Designing a minibinder against an Spx/MgsR family regulator

How does a small helical protein grip a surface made almost entirely of charged and polar side chains? That is the problem posed by our target, an Spx/MgsR family transcriptional regulator from Aliidiomarina. The site is rich in arginine and lysine, and a binder has to compete with water for every polar group it covers. All the structures and binding effects we will discuss are computed, and none has been measured.

Here is the target: MTTVVFGIKNCDSVKKARRWLEQHDIAYEFSDFRDEQPNRERIHSWIEIVGLDTLVNKRSTTFRQLTPEQQQAQDIETWVELIEQQPTLIKRPLLKHDGRLTCGFKPAVYEDLFNV

And here is the starting binder, 81 residues long: HLSKEEKRILFEYVFDAVFRENAAYFERVLRGDVDPDNLVEVFEEYFKRKGIYTEELFDDFLDFFAKKIPKVKALYDYLNQ

Predicted starting complex, target first:
């Protein structure tokens, strides 16, 4: 059973998720987007699992600084390229647990995923 | 509801108020030590605390914030060179 938290080390919601996992004695690996930039194949897989609307953080400054045309793009390949170049488009933290994938940290969602 | 100009005035006020309430944290953001997106929750809680939160108004604020923060960063860098 493998648990991975993806995000940015200094992101407060990532810190909250890591703290929650540690408090519940759940082993996990952490992957910082700045150190281990996701490749296109991984990004494509994430989009297919959770959907583009779930994966992309439309509240982020990265998203809001895109052109209107980029913000409105519908095709997956455009988003794969944008995310590869700017992983801060991804809603943080991204949790992979036992084949499931979630975006953002909500204790209720984690409680359900880990049966606590 | 609020005109474009009234929104701009409100957003400048809110930005300044949150900056003052969180000065040390803002400086870490401006130095590049903390990702600016960490401030989104800080602003959201401010809107809720003041009783002005709606998804539409806060969405407009996020557009304002995304344009403002690089300018503030540039001024910060200029003043601290």
């Amino acid at each position: 059973m493998t648990t991975v938290v993806f995000g940015i080390k200094n992101c407060d919601s990532v810190k909250k998720a890591r703290r929650w996992l540690e408090q519940h004695d759940i082993a996990y690996e952490f992957s910082d987007f700045r150190d281990e930039q996701p490749n296109r194949e991984r990004i494509h897989s994430w989009i297919e699992i959770v959907g583009l609307d779930t994966l992309v953080n439309k509240r982020s400054t990265t998203f809001r600084q895109l052109t209107p045309e980029q913000q409105q793009a519908q095709d997956i390949e455009t988003w794969v390229e944008l995310i590869e170049q700017q992983p801060t488009l991804i809603k943080r933290p991204l949790l992979k647990h036992d084949g499931r994938l979630t975006c953002g940290f909500k204790p209720a969602v984690y409680e359900d995923l880990f049966n606590v | 509801h609020l005109s474009k100009e009234e929104k701009r005035i409100l957003f400048e006020y809110v930005f300044d108020a949150v900056f003052r309430e969180n000065a040390a944290y803002f400086e870490r953001v401006l130095r590049g030590d903390v990702d600016p997106d960490n401030l989104v929750e800080v602003f959201e809680e401010y809107f809720k605390r003041k009783g002005i939160y709606t998804e539409e108004l806060f969405d407009d604020f996020l557009d304002f914030f995304a344009k403002k923060i690089p300018k503030v960063k540039a001024l910060y860098d200029y003043l601290n060179q």

In the starting model, the binder's loop residue D35 and its third helix face target N10, C11, D12, S60, T61 and R92, with binder E44 reaching to target R59. The fourth helix lies along target R59, T61, R64 and Q65. Each mutant is made from the running best and compared with it.

Mutant 1. We begin with L to F at position 62, which is expected to reduce affinity sharply. Binder L62, in the fourth helix, rests against target R59 and R64. With phenylalanine there, no reliable complex emerges. A rigid ring may be too bulky for the space that leucine fills.

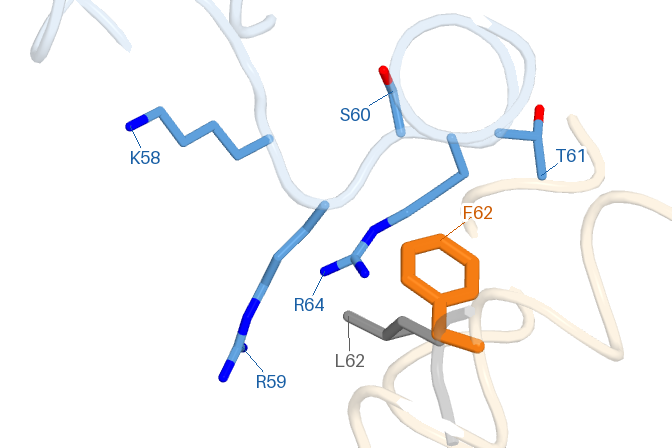
L to F at binder position 62 near target R59, T61 and R64, with the old side chain in gray, the new one in orange and target residues in blue. These views use one predicted model apiece and draw its polar contacts as dashes; only those that persist from model to model count as bonds in the text.

Mutant 2. Combining N to L at position 38 with D to Y at position 59 brings a large expected loss of affinity. Binder N38, in the third helix, hydrogen-bonds to the backbone of target N10 and D12, while binder D59, in the fourth, forms a salt bridge with target R64. Leucine cannot make those hydrogen bonds, and tyrosine lacks the charge. The binding mode becomes uncertain, and we cannot single out either mutation.

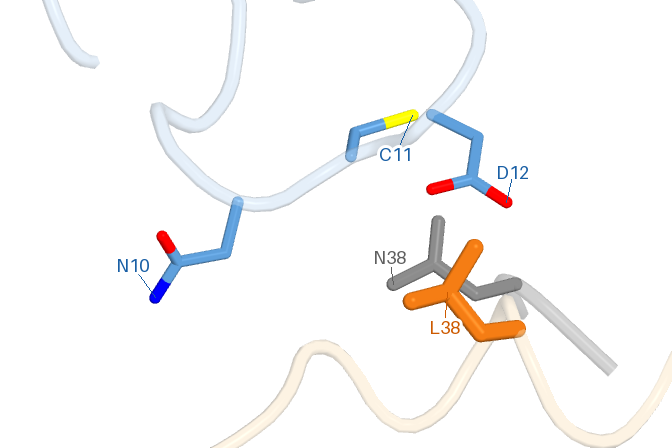
N to L at binder position 38, with target N10, C11 and D12.

Mutant 3. With D to N at position 37 and E to I at position 44, affinity is expected to fall steeply. Both sit in the third helix: binder D37 pairs with target R92 and hydrogen-bonds to target T61, and binder E44 pairs with target R59. The model cannot place this mutant with confidence, plausibly because it gives up negative charge opposite arginines.

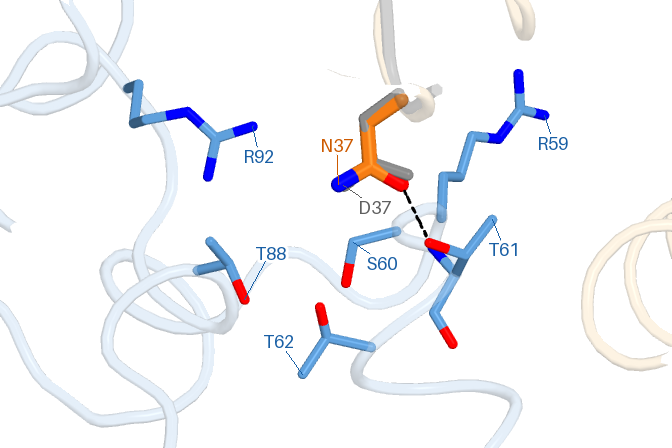
D to N at binder position 37, with target S60, T61 and R92.

Mutant 4. D to K at position 59 is expected to reduce affinity. The lysine lies against target R64, but the salt bridge and backbone hydrogen bond give way to neighboring positive charges, which presumably repel. Binder F58 also loses its contact with target R59.

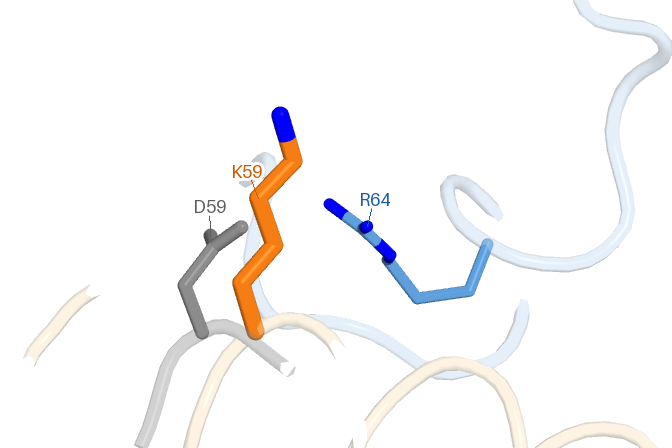
D to K at binder position 59, with target R64.

Mutant 5. Next come D to S at position 59 and L to E at position 75, together expected to enhance affinity. Binder S59 keeps the backbone hydrogen bond to target R64 and trades the salt bridge for a hydrogen bond, although binder F58 eases away from target R59. Position 75, further along the fourth helix, makes no lasting target contact before or after. A small hydroxyl may suit R64, or the glutamate may act indirectly, and we cannot separate the two. Both mutations enter the running best.

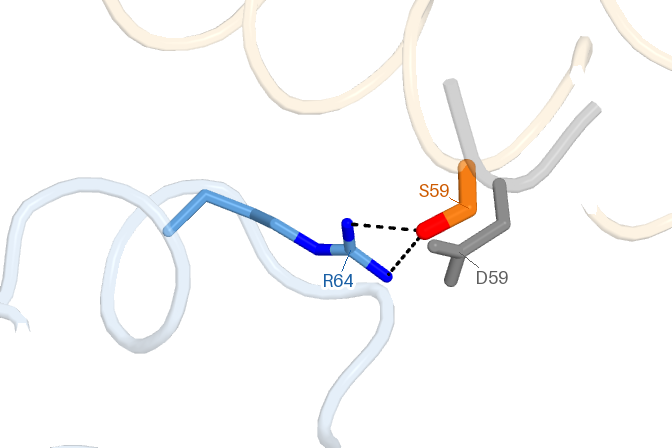
D to S at binder position 59, with target R64.

Mutant 6. On this new background, L to F at position 62 is expected to reduce affinity greatly. Leucine's fit against target R59 and R64 is again replaced by an uncertain complex, which supports the idea that the ring is too large.

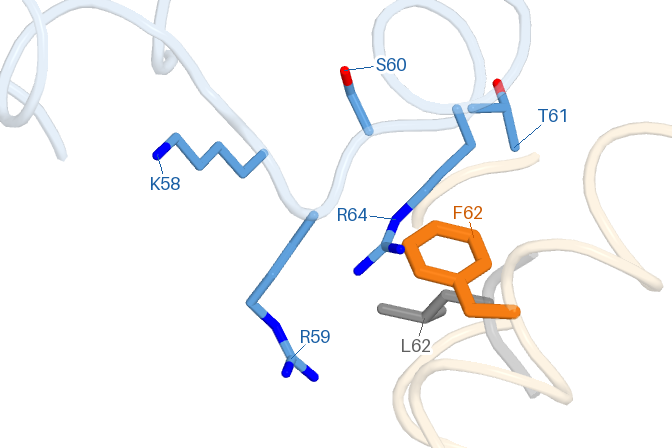
L to F at binder position 62, with target R59, T61 and R64.

Mutant 7. For D to Q at position 35 plus D to Y at position 37, we expect much lower affinity. Both binder aspartates form salt bridges with target R92, and D35 also leans on target N10. No dependable arrangement is found for the mutant, perhaps because R92 has lost its acidic partners.

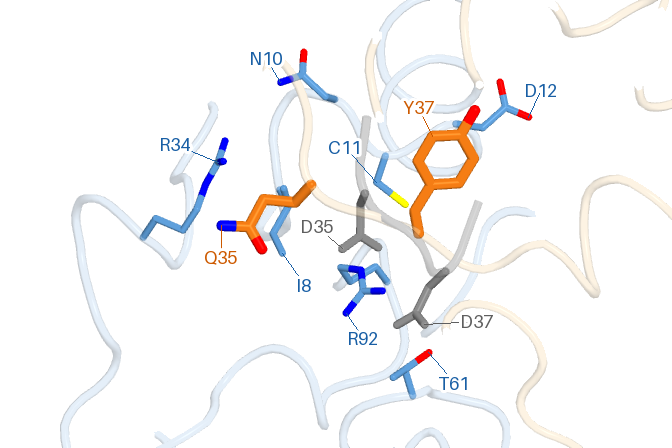
D to Q at binder position 35 and D to Y at position 37, with target N10, T61 and R92.

Mutant 8. F to Y at position 65 and A to G at position 66 are expected to leave affinity about the same. In this stretch of the fourth helix, tyrosine covers target T61 as phenylalanine does. Glycine gives up alanine's contact with target T61 and R64 but retains the backbone hydrogen bond to target Q65. The mutations could each be neutral or could cancel, and neither is kept.

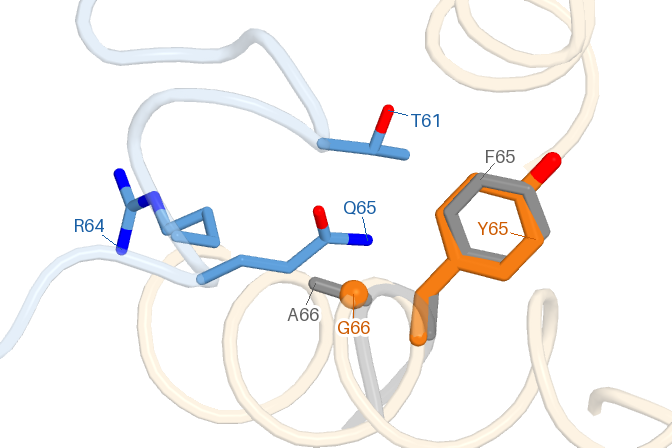
F to Y at binder position 65 and A to G at position 66, with target T61, R64 and Q65.

Mutant 9. Lower affinity is expected from D to H at position 35. Histidine makes a backbone-to-backbone hydrogen bond with target N10, but aspartate's snug contact with N10 and its salt bridge to target R92 are gone. This single mutation suggests that the negative charge is valuable.

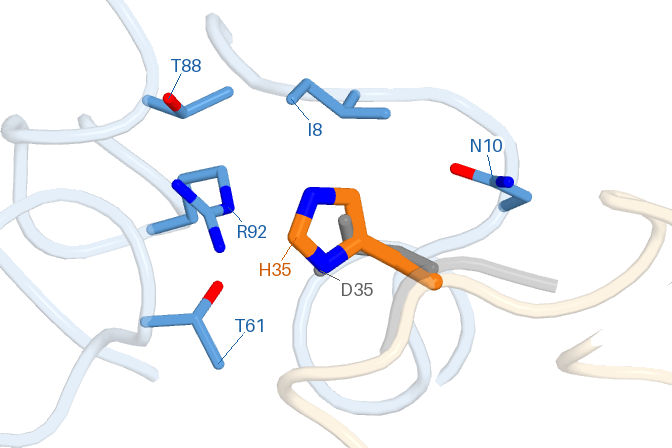
D to H at binder position 35, with target N10 and R92.

Mutant 10. Pairing N to R at position 38 with A to N at position 66 is expected to reduce affinity severely. Binder N38 nestles against target C11 and D12, and binder A66 against target T61 and R64. Both replacements are larger, so crowding at either place could explain why the model no longer settles on a complex.

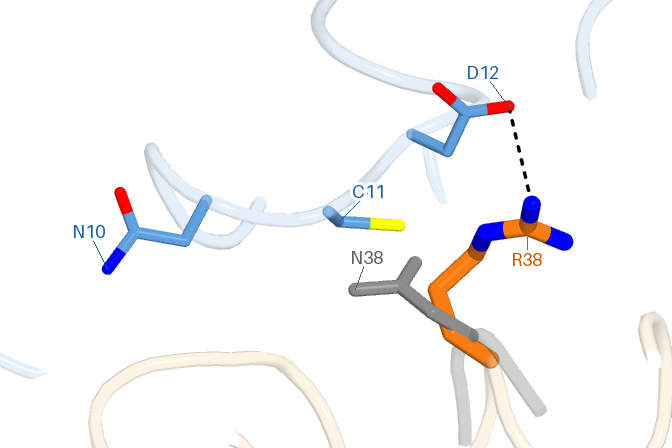
N to R at binder position 38, with target N10, C11 and D12.

Mutant 11. A to E at position 66 carries a heavy expected cost in affinity. Although target R64 offers a positive charge nearby, no convincing complex forms. Alanine sits close against that arginine and target T61, and since the glycine-containing mutant holds up, the likely constraint is space.

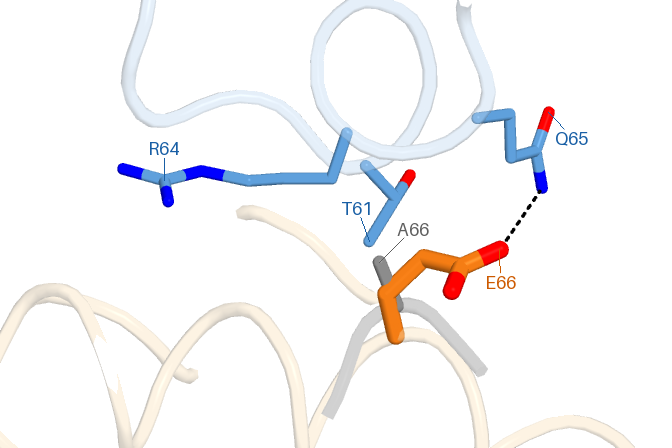
A to E at binder position 66, with target T61, R64 and Q65.

Mutant 12. Affinity is expected to drop with E to T at position 44. Short, neutral threonine only grazes target R59, where glutamate makes a salt bridge. Binder Y53 gains a hydrogen bond to that arginine and binder F58 moves against it, but these apparently do not compensate.

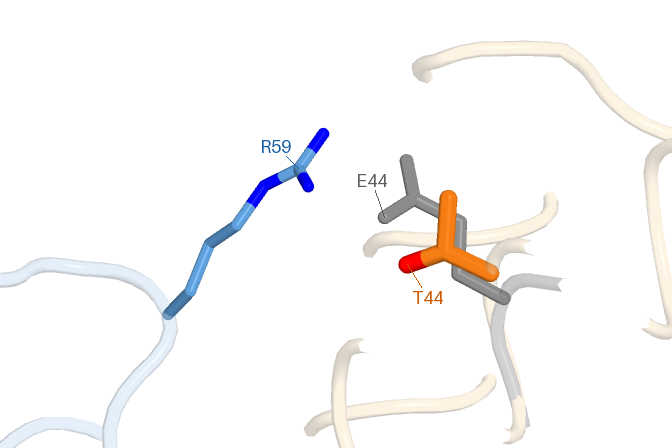
E to T at binder position 44, with target R59.

Mutant 13. D to H at position 37 with S to Q at position 59 is expected to reduce affinity markedly. Histidine removes the carboxylate that serves target T61 and R92, and glutamine lengthens the side chain facing target R64. The binder's placement becomes unreliable, and either mutation could be responsible.

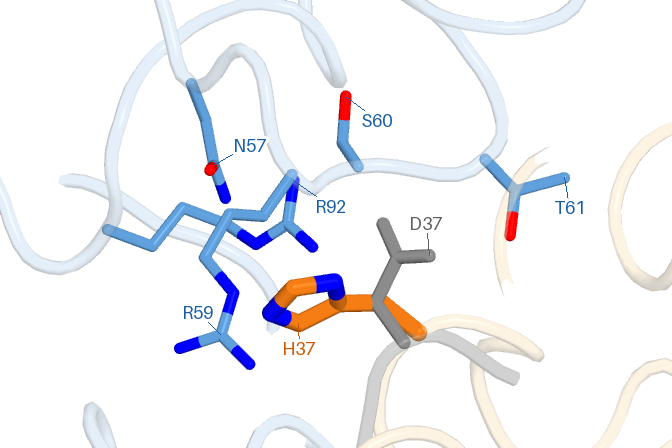
D to H at binder position 37, with target S60, T61 and R92.

Mutant 14. From E to R at position 44 we expect a major reduction in affinity. The acidic partner of target R59 becomes another arginine, and the model finds no trustworthy complex. Repulsion would explain why reversing this charge fares worse than removing it with threonine.

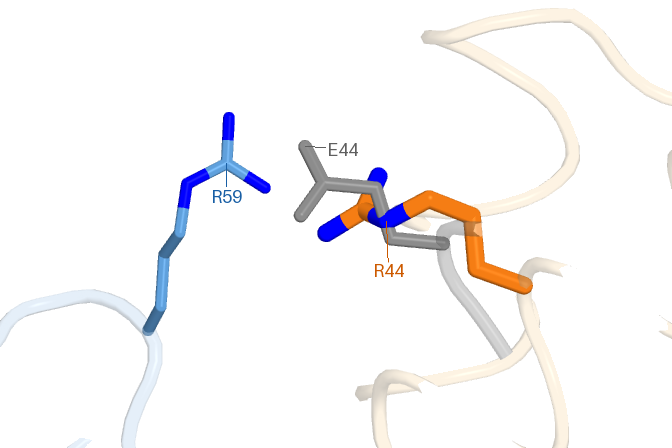
E to R at binder position 44, with target R59.

Mutant 15. F to W at position 58 is expected to reduce affinity. In the running best this fourth-helix residue only brushes target R59, and tryptophan does the same. The contacts do not explain the loss.

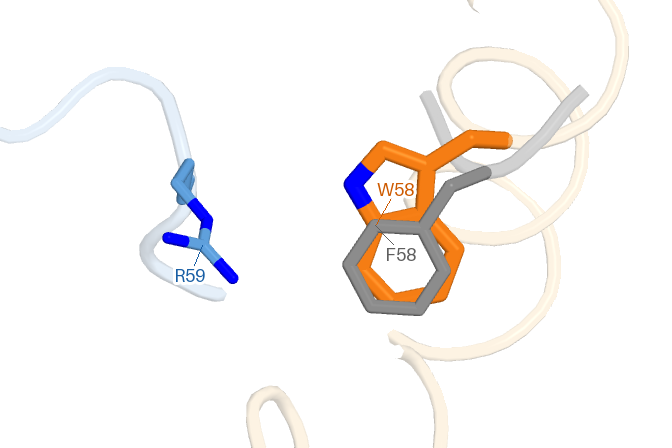
F to W at binder position 58, with target R59.

Mutant 16. With F to I at position 65, expected affinity goes down. Phenylalanine lies against target T61, whereas isoleucine makes no persistent contact with the target. Since tyrosine preserves the contact, the reach of an aromatic ring probably matters more than hydrophobicity alone.

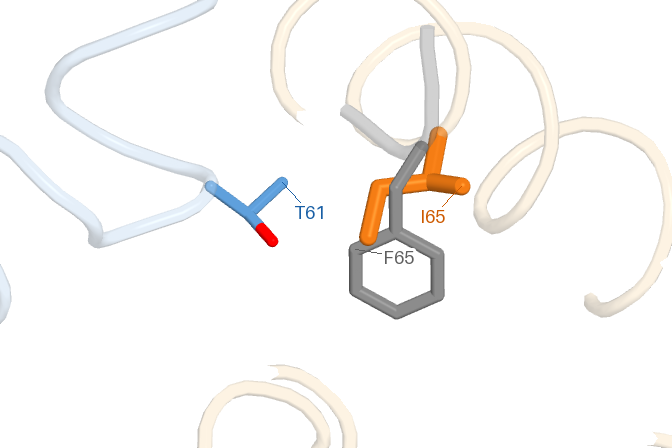
F to I at binder position 65, with target T61.

Mutant 17. V to A at position 34 is expected to make little difference to affinity. Either side chain in this binder loop just skims target N10, so there seems little to lose. Binder N38 picks up a hydrogen bond to target D12 without evident benefit, and we keep the valine.

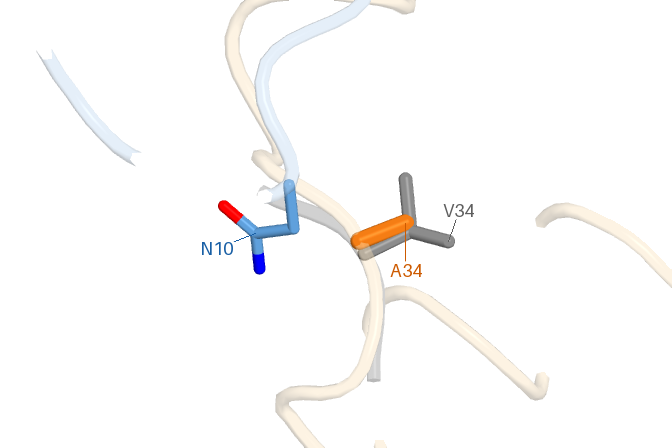
V to A at binder position 34, with target N10.

Mutant 18. N to S at position 38 is expected to enhance affinity greatly. Serine keeps the hydrogen bond to the backbone of target D12 and stays close to that residue, while letting go of target C11. Binder Y25, in the second helix, now also rests against D12. A smaller polar side chain may let the surfaces settle together, consistent with the poor showing of the mutants carrying leucine or arginine here. S38 joins the running best.

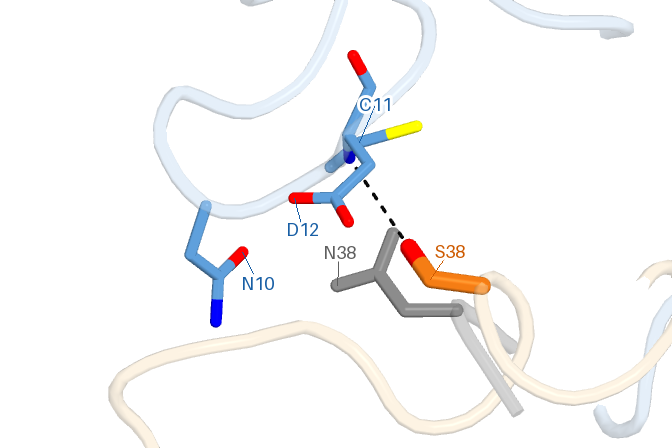
N to S at binder position 38, with target N10, C11 and D12.

Mutant 19. Together, F to L at position 58 and L to V at position 62 are expected to reduce affinity substantially. In the running best, both residues lie against target R59. Binder L58 now hardly reaches it, and binder V62 contacts only target R64. Uncovering R59 is the likely cause, though we cannot apportion it between the mutations.

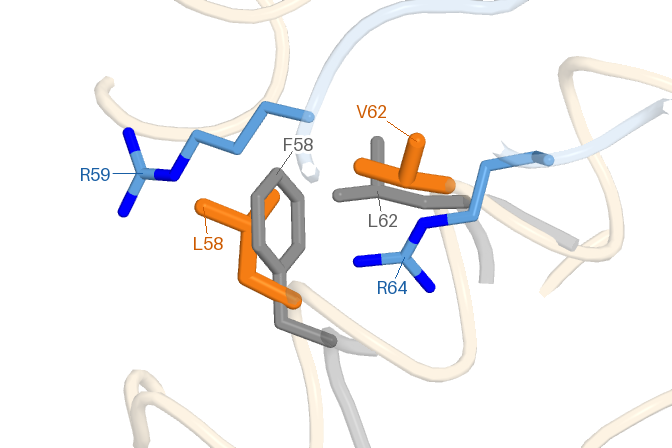
F to L at binder position 58 and L to V at position 62, with target R59 and R64.

The best design overall is mutant 18, which carries N to S at position 38, D to S at position 59 and L to E at position 75. Its interface is modelled with confidence, and its predicted affinity is far above that of the start.

Here is its sequence: HLSKEEKRILFEYVFDAVFRENAAYFERVLRGDVDPDSLVEVFEEYFKRKGIYTEELFSDFLDFFAKKIPKVKAEYDYLNQ

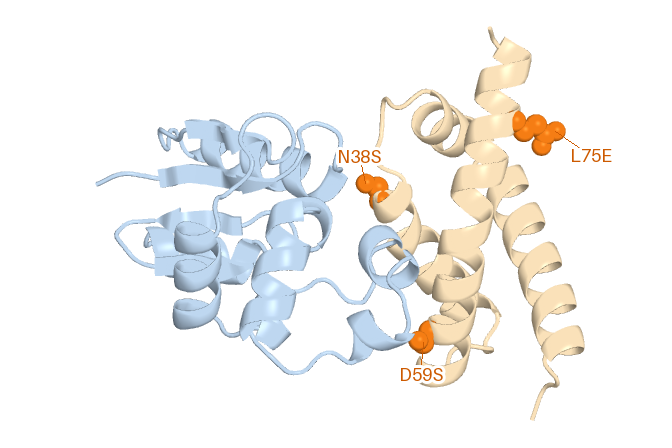
The whole final complex, with the target in pale blue, the binder in pale orange and the side chains that differ from the start as orange spheres.

So what does this target want? The predictions favor acidic side chains at binder positions 35 and 37, facing target R92, and at position 44, facing target R59. The case for D37 rests on its contacts and on double mutants only. They favor a small hydrogen-bonding residue at position 38, against the backbone of target D12. Serine also suits position 59, beside target R64, though it arrives together with E75, and binder D63 still supplies a salt bridge to that arginine.

Along the fourth helix, the predictions favor closely fitted nonpolar side chains: phenylalanine at 58 and leucine at 62 against target R59, an aromatic ring at 65 over target T61, and a very small residue at 66. They argue against positive charge at binder positions 44 and 59, extra bulk at 58, 62 and 66, and shorter side chains that leave target R59 or T61 uncovered.